# Side-chain edits in a nanobody against a Bacillota carrier domain

The site on this carrier domain-containing protein from Bacillota poses a mixed chemical problem. Aromatic and aliphatic side chains lie exposed on its helices, while acidic residues and loop backbone groups line the edges. A binder must cover the nonpolar surface without leaving the neighbouring polar groups stripped of water and unpaired.

Target sequence: MTIREAILQKIRGYQFVSAPVTGKSNLYTDLGFDSLSFVGLLFQIEEEYGITFGIMEMELCLQVDNLIAMTERKVREQDGNHD

Starting nanobody (VHH, 124 residues): QVQLVESGGGLVQPGGSLRLSCAASGFTISSAVLAWFRQAPGKEREGVSWLSRSGRRRTYVDSVKDRFTISRHNANNTVYLQMNMLKPEDTAIYYCAALDLSPGGSRGSSDRYWGQGTQVTVSS

Modelled complex:
């Protein structure tokens, strides 16, 4: 499963998410997230991939495509720095 | 039935400390992302601290970093907020919150749970 597919599946799995989820969706304004669920989603992704989101990076991740791209980038950087 | 009950609030002088407790029932806290929120008079409710399901990742809003510590005790199903070096601007109602991520996916629209709140007043 690609990172994109995994993240979309996580977002769609929340019981409060009722609107279609697309790459252009904003988690707060389109999908009903609040800071509890947003930080919760980021923590799930961090634990799954062994990455960490910085404070400035978190704000960029409110749009789904940006969250996916940031996750992909951090996983690539983690793999490149392994050792 | 899921329930979160806060306690430990009160009146404290600036520079003082308080420890808030949040007893959970109806779910296992290690299956949830746990958080503390606060609402000051005339302001919107804001997140203060979050704790991951594994307990290994904690985050805090900048205004409380290095003064507040979120923790939990899985055996008593309780989450805590240790508040040190309290300031008048920390005066608020503090709420315990949980995002329950238990397997199953059949829970209704209430994946997010909130306590009733406990008042913290820091008098200047």
């Amino acid at each position: 499963m690609t990172i994109r597919e995994a993240i979309l599946q996580k977002i769609r799995g929340y019981q409060f998410v009722s609107a279609p989820v697309t790459g252009k969706s904003n988690l707060y304004t389109d999908l009903g997230f609040d800071s509890l669920s947003f930080v919760g989603l980021l923590f799930q992704i961090e634990e799954e991939y062994g990455i960490t989101f910085g404070i400035m990076e978190m704000e960029l991740c409110l749009q789904v495509d940006n969250l996916i791209a940031m996750t992909e980038r951090k996983v690539r950087e983690q793999d490149g720095n392994h050792d | 039935q899921v329930q979160l009950v806060e306690s430990g609030g009160g009146l404290v002088q600036p520079g003082g400390s308080l420890r808030l407790s949040c007893a959970a029932s109806g779910f296992t806290i290690s299956s949830a992302v746990l958080a503390w929120f606060r609402q000051a008079p005339g302001k919107e409710r804001e997140g203060v601290s979050w704790l991951s399901r594994s307990g290994r990742r904690r985050t805090y809003v900048d205004s409380v970093k290095d003064r507040f510590t979120i923790s939990r005790h899985n055996a008593n199903n309780t989450v805590y907020l240790q508040m040190n070096m309290l300031k008048p601007e920390d005066t608020a109602i503090y709420y315990c919150a949980a995002l329950d991520l238990s397997p199953g996916g059949s829970r209704g629209s209430s994946d997010r749970y909130w306590g009733q709140g406990t008042q913290v007043t820091v008098s200047s």

Residues are numbered sequentially along each chain, without an antibody numbering scheme. All structures and binding effects were computed rather than measured, and may be mistaken.

In the starting model, the binder's CDR2 lay across target V39 and F43 and reached E46 and E47. Its CDR3 met target Y14, Q15, F16, D34 and L36. Each variant was made from the running best, initially the starting design, and compared with it.

## Variant 1: V33A + G108K

V33A + G108K was a much poorer predicted binder. In the binder's CDR1, V33 had rested against target G40, which the shorter alanine hardly reached. Glycine leaves a hollow on a helix, and valine plausibly filled it better. K108 in CDR3 only grazed target Q15, as the glycine had. The hydrogen bonds from binder W50 and D111 to the target backbone also disappeared.

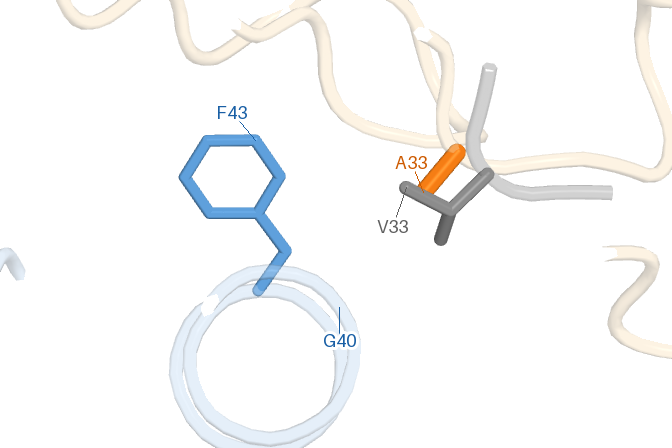
V33A beside target G40 and F43, with the old side chain gray, the new one orange and target residues blue, as in all close-ups. The close-ups each come from a single predicted structure, whose polar contacts are dashed; the discussion ignores those that don't recur across predictions.

## Variant 2: S54I + R112Y

The predicted effect of S54I + R112Y was strongly negative. No reliable pose emerged, so only the former contacts could be examined. Binder S54 in CDR2 had hydrogen-bonded to target E47, which an isoleucine side chain cannot do. R112 in CDR3 had lain against target F16 and L36, formed a salt bridge with D34 and hydrogen-bonded to the G32 backbone. Either loss could have mattered.

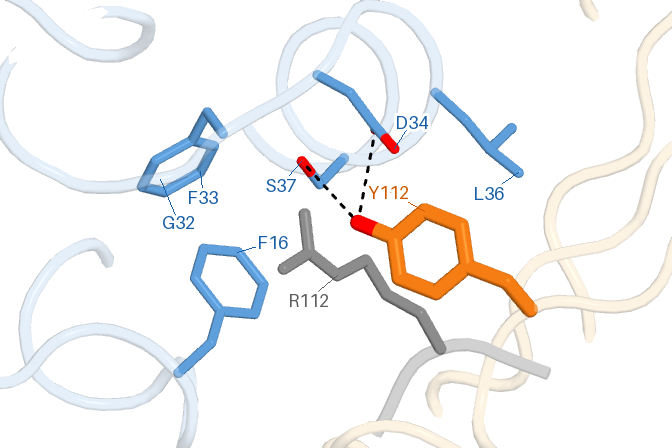
R112Y with target F16, G32, D34 and L36.

## Variant 3: R57N + L99I

With R57N + L99I, the modelled interface deteriorated sharply. Binder R57 in CDR2 had contacted target F43, paired with E46 and hydrogen-bonded to the F53 backbone. Asparagine retained F43 and a hydrogen bond to E46, but lost the salt bridge and backbone bond, presumably for lack of charge and length. In CDR3, I99 kept leucine's contacts with target L36 and S37 but lost Y14. Binder W50 also lost its bond to target S35.

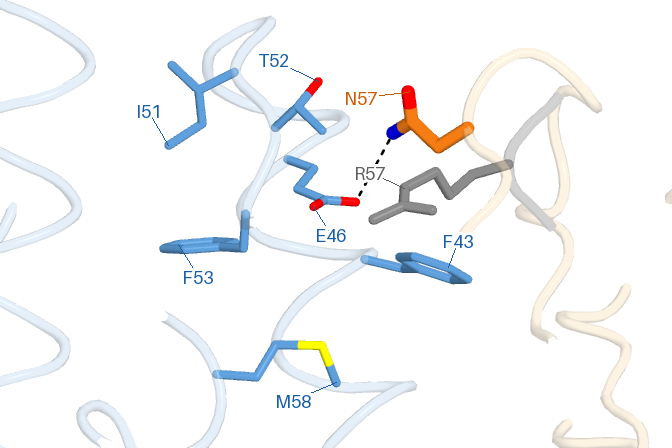
R57N with target F43, E46 and F53.

## Variant 4: D111N + R112V

D111N + R112V was predicted to bind more weakly. Binder N111 lost the aspartate's hydrogen bond to the target Q15 backbone. V112, short and uncharged, merely brushed target L36 and gave up the arginine's interactions with F16, G32 and D34. Binder A97 lost its contact with target L36 too. Position 112 surrendered the most, although the two edits were not separated.

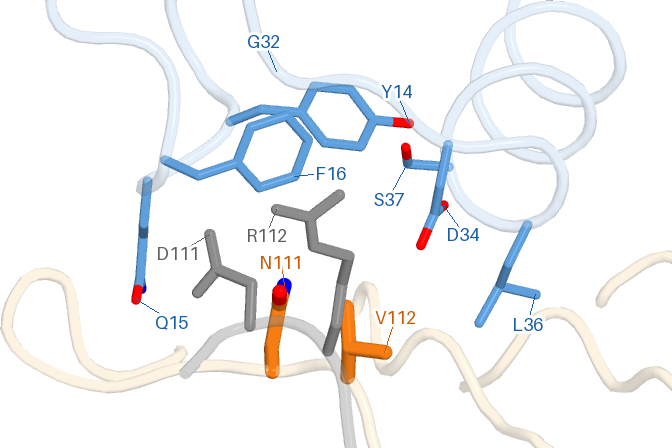
D111N + R112V with target Q15, F16, D34 and L36.

## Variant 5: W50Y + S52W

W50Y + S52W was predicted to destabilize the complex greatly. In the binder's CDR2, W50 had covered target V39 and F43 and hydrogen-bonded to the S35 backbone, whereas tyrosine only leaned against S35. W52 extended serine's contact with target F43 to V39 and E46, but binder V33, S54 and R57 each lost an interaction. A large ring at position 52 may have crowded its neighbours away from the helix.

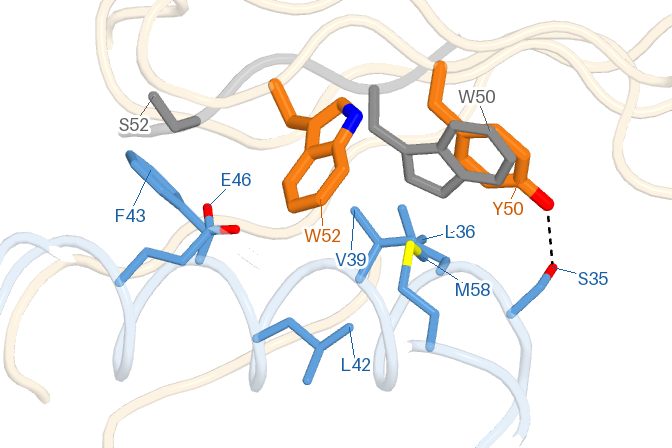
W50Y + S52W with target S35, V39, F43 and E46.

## Variant 6: R53S + S109G + S110P

The modelled interface improved with R53S + S109G + S110P, which became the running best. In the binder's CDR3, P110 settled against target Y14, where serine had made no lasting contact, and both G109 and P110 formed backbone hydrogen bonds with target Q15. Proline stacks well against aromatic rings, and a flexible glycine beside it may have helped the loop turn.

In CDR2, S53 gave up a marginal contact with target E47, and binder R56 formed a salt bridge with that glutamate. Binder D111 lost its bond to target Q15, and A97 its contact with target L36. The gain could not be assigned to one edit.

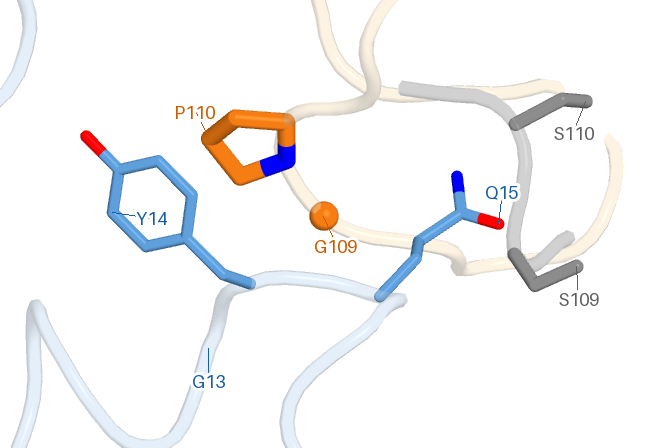
S109G + S110P with target G13, Y14 and Q15, the old binder superimposed on the new pose.

## Variant 7: W50E + R57T

W50E + R57T had a large negative predicted effect, and the binder could not be placed with confidence. The edits replaced the tryptophan covering target V39 and F43 with a carboxylate, which is costly to bury. They also removed the arginine paired with target E46. Both changes probably suited this nonpolar, acid-edged surface poorly.

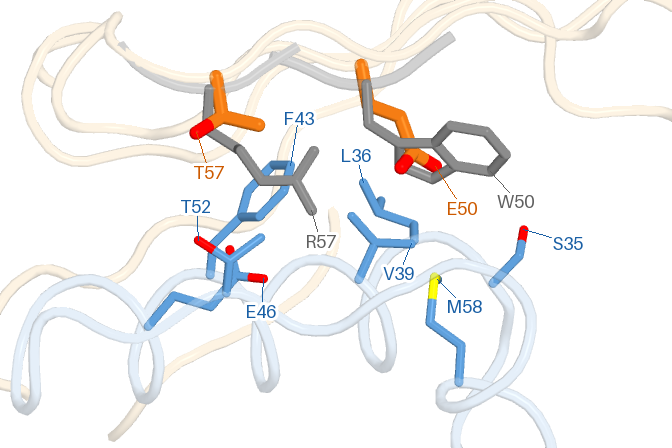
W50E + R57T with target S35, V39, F43 and E46.

## Variant 8: R107L + D111R

R107L + D111R was a better predicted binder and was carried forward. Neither new CDR3 residue made a persistent target contact. R107 had made none either, while D111 had touched target Q15. Binder L99 lost a contact with target G40, and P110 its backbone bond with target Q15. The contacts therefore did not explain the gain.

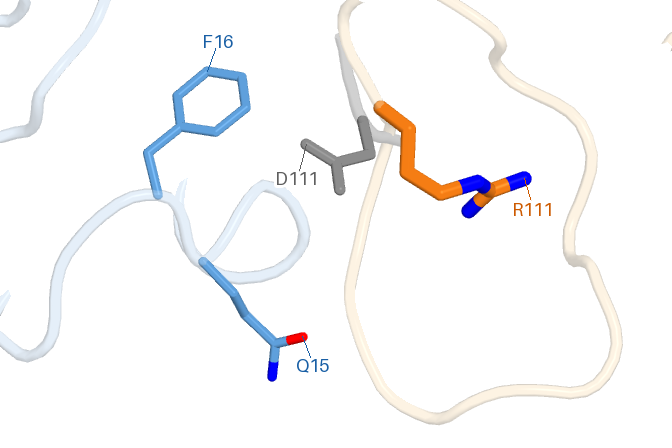
D111R with target Q15 and F16.

## Variant 9: W50M + G109M

W50M + G109M was predicted to bind far more weakly. Binder M50 still reached target V39 and F43 and added L36, but it cannot donate the hydrogen bond that tryptophan had made to the S35 backbone. M109 contacted target Q15, which glycine had only skimmed. Together with the tyrosine and glutamate variants, this suggested that position 50 needed both a broad nonpolar face and a well-placed donor.

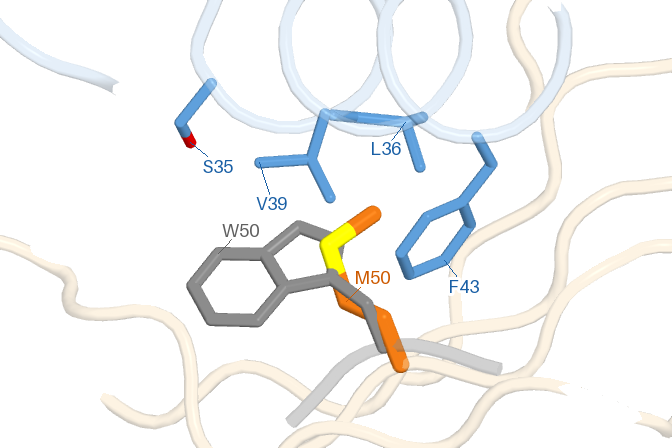
W50M with target S35, L36, V39 and F43.

## Variant 10: G108N + R112K

The predicted effect of G108N + R112K was negative. Binder K112 preserved the salt bridge with target D34 and the contacts with F16 and L36, but lost the hydrogen bond to the G32 backbone. Arginine's branched guanidinium group may bridge these partners more easily than a single amine. A new backbone bond from binder N108 to target Q15 and renewed contact between binder L99 and target G40 did not compensate.

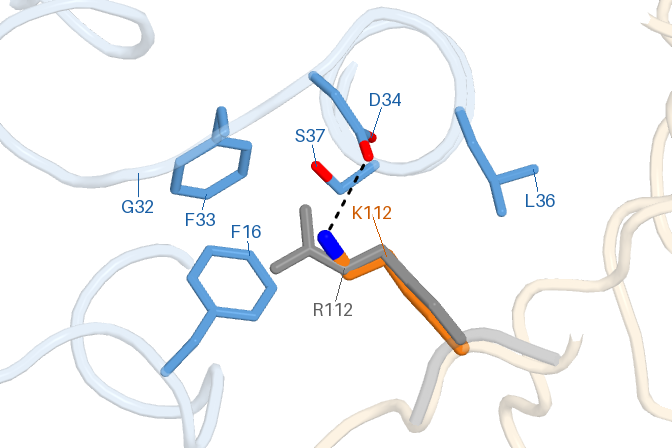
R112K with target F16, G32, D34 and L36.

## Variant 11: R57H + G109N + R112N

R57H + G109N + R112N was a far poorer predicted binder. Its pose was too uncertain to interpret. The binder arginines that had paired with target E46 and D34 both gave way to shorter, essentially neutral residues, which probably loosened both ends of the interface. The part played by G109N, formerly at the fringe near target Q15, was unknown.

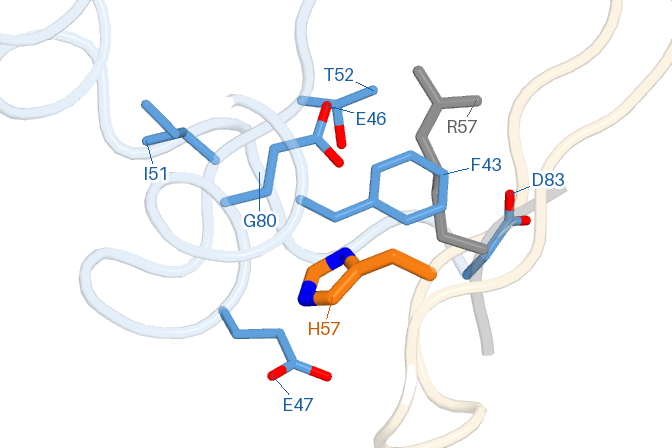
R57H with target F43, E46 and E47.

## Variant 12: I29V + R112E

Under I29V + R112E, the modelled interface deteriorated. Binder position 29 in CDR1 had no sustained target contact before or after. E112 still touched target L36, but lost F16 and G32 and placed a negative charge near D34. Exchanging attraction for repulsion was the likeliest cause. Binder L99 also drew away from target S37.

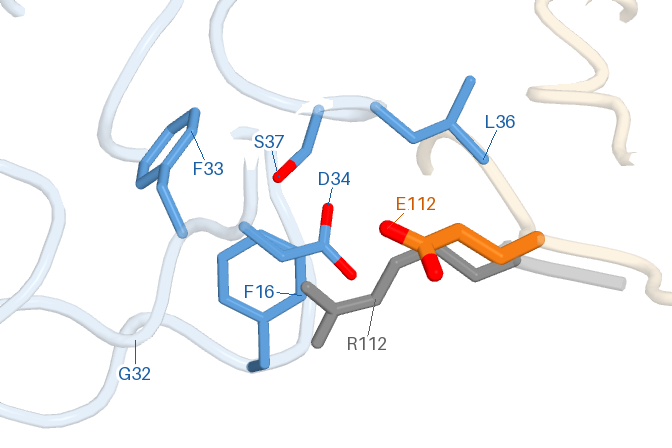
R112E with target F16, G32, D34 and L36.

## Variant 13: R57H + A98D + L99A

R57H + A98D + L99A was predicted to destabilize the complex severely. The model gave no dependable binding arrangement. Besides removing the arginine paired with target E46, the edits cut back binder L99, which had spanned target Y14, L36 and S37. They also put an aspartate at CDR3 position 98, previously just within reach of the nonpolar target L36. Any of these could have contributed.

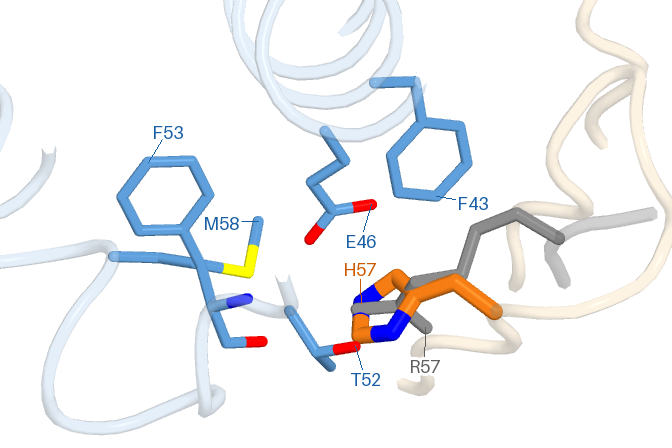
R57H with target F43, E46 and F53.

## Variant 14: L101F + G109A

L101F + G109A was a poorer predicted binder. In CDR3, F101 kept leucine's contact with target Q44 and added Y14, while A109 pressed against target Y14 and Q15 more than glycine had. Binder framework residue F37 gained contact with target S35, but binder L99 lost target Y14. The added bulk may have displaced a better-fitting contact with that tyrosine.

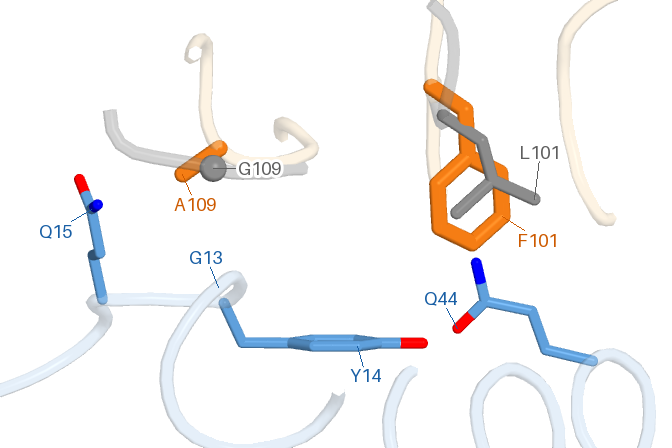
L101F + G109A with target G13, Y14, Q15 and Q44.

## Variant 15: A97G + R112Y

A97G + R112Y was predicted to bind much more weakly. Binder position 97 remained marginal to target L36. Y112 contacted target F16, D34, L36 and S37 and hydrogen-bonded to D34 and S37, while binder W50 and W114 gained contact with target L36. The salt bridge and the bond to the target G32 backbone were gone, however. Neutral contacts apparently could not replace them, though the glycine may also have loosened the base of CDR3.

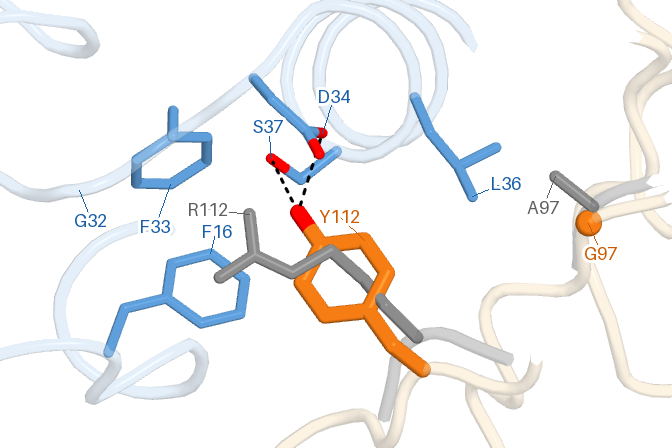
A97G + R112Y with target F16, G32, D34, L36 and S37.

## Variant 16: S52R + S54Y

The modelled interface deteriorated greatly with S52R + S54Y. Binder R52 touched target F43, as serine had, without forming a salt bridge. Y54 lost serine's hydrogen bond to target E47. Binder F37 and W114 gained contacts with target S35 and L36, respectively, but binder V33, W50 and R57 each lost an interaction. As with S52W, extra bulk seemed to disturb the seating of CDR2.

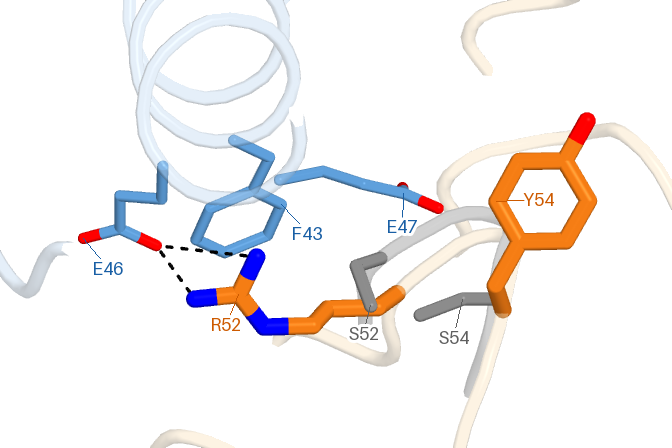
S52R + S54Y with target F43, E46 and E47.

## Variant 17: R58S + T59V

R58S + T59V was predicted to bind more tightly and became the running best. Binder position 58 in CDR2 had no stable target contact as either residue. V59 lay against target F43, as threonine had. Valine keeps threonine's shape but replaces its hydroxyl with a methyl group, plausibly a better neighbour for a phenyl ring. An indirect contribution from R58S could not be excluded.

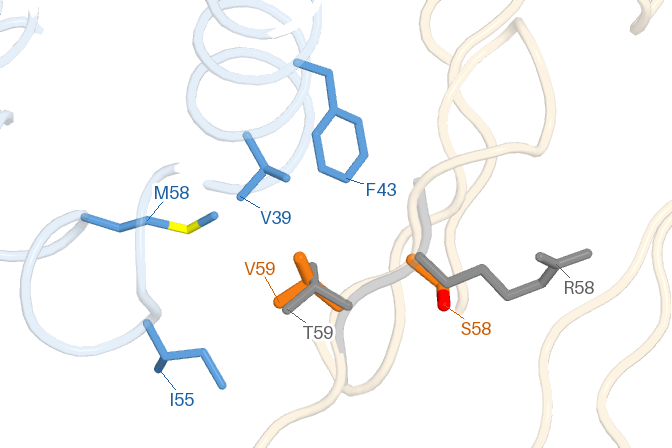
R58S + T59V with target V39, F43, I55 and M58.

## The final design and what the target favors

Variant 17 was the best design overall, carrying R53S + R58S + T59V + R107L + S109G + S110P + D111R. It was a far better predicted binder than the starting design, and its interface was modelled with confidence.

Final sequence: QVQLVESGGGLVQPGGSLRLSCAASGFTISSAVLAWFRQAPGKEREGVSWLSSSGRRSVYVDSVKDRFTISRHNANNTVYLQMNMLKPEDTAIYYCAALDLSPGGSLGGPRRYWGQGTQVTVSS

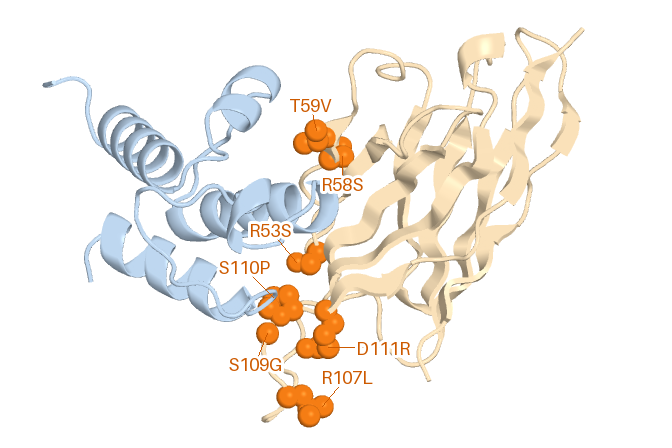
The whole final complex, with the target pale blue, the binder pale orange and the side chains that differ from the start as orange spheres.

Because edits always came in groups, preferences at single positions are inferences. The predictions favored a nonpolar cover over target V39, G40 and F43, supplied by binder V33, W50 and V59, with a small residue at position 52. Tryptophan at position 50 also donated a hydrogen bond to the target S35 backbone. Nearby, binder L99 spanned target Y14, L36 and S37, with P110 against target Y14, L101 against target Q44 and framework F37 against target L36.

At the acidic edges, the predictions favored arginine at binder positions 57 and 112. Each combined a salt bridge (target E46 or D34), a backbone hydrogen bond (target F53 or G32) and contact with an aromatic ring (target F43 or F16). Every variant that replaced either arginine or W50 was a poorer predicted binder, even the one with lysine at 112.

The predictions also disfavored bulky residues at binder positions 52 and 54, replacing L99 or the glycine at 109, and a negative charge facing target D34. Additional contacts did not by themselves improve predicted binding. The favorable variants left the tryptophan and both salt-bridging arginines in place and adjusted the residues around them.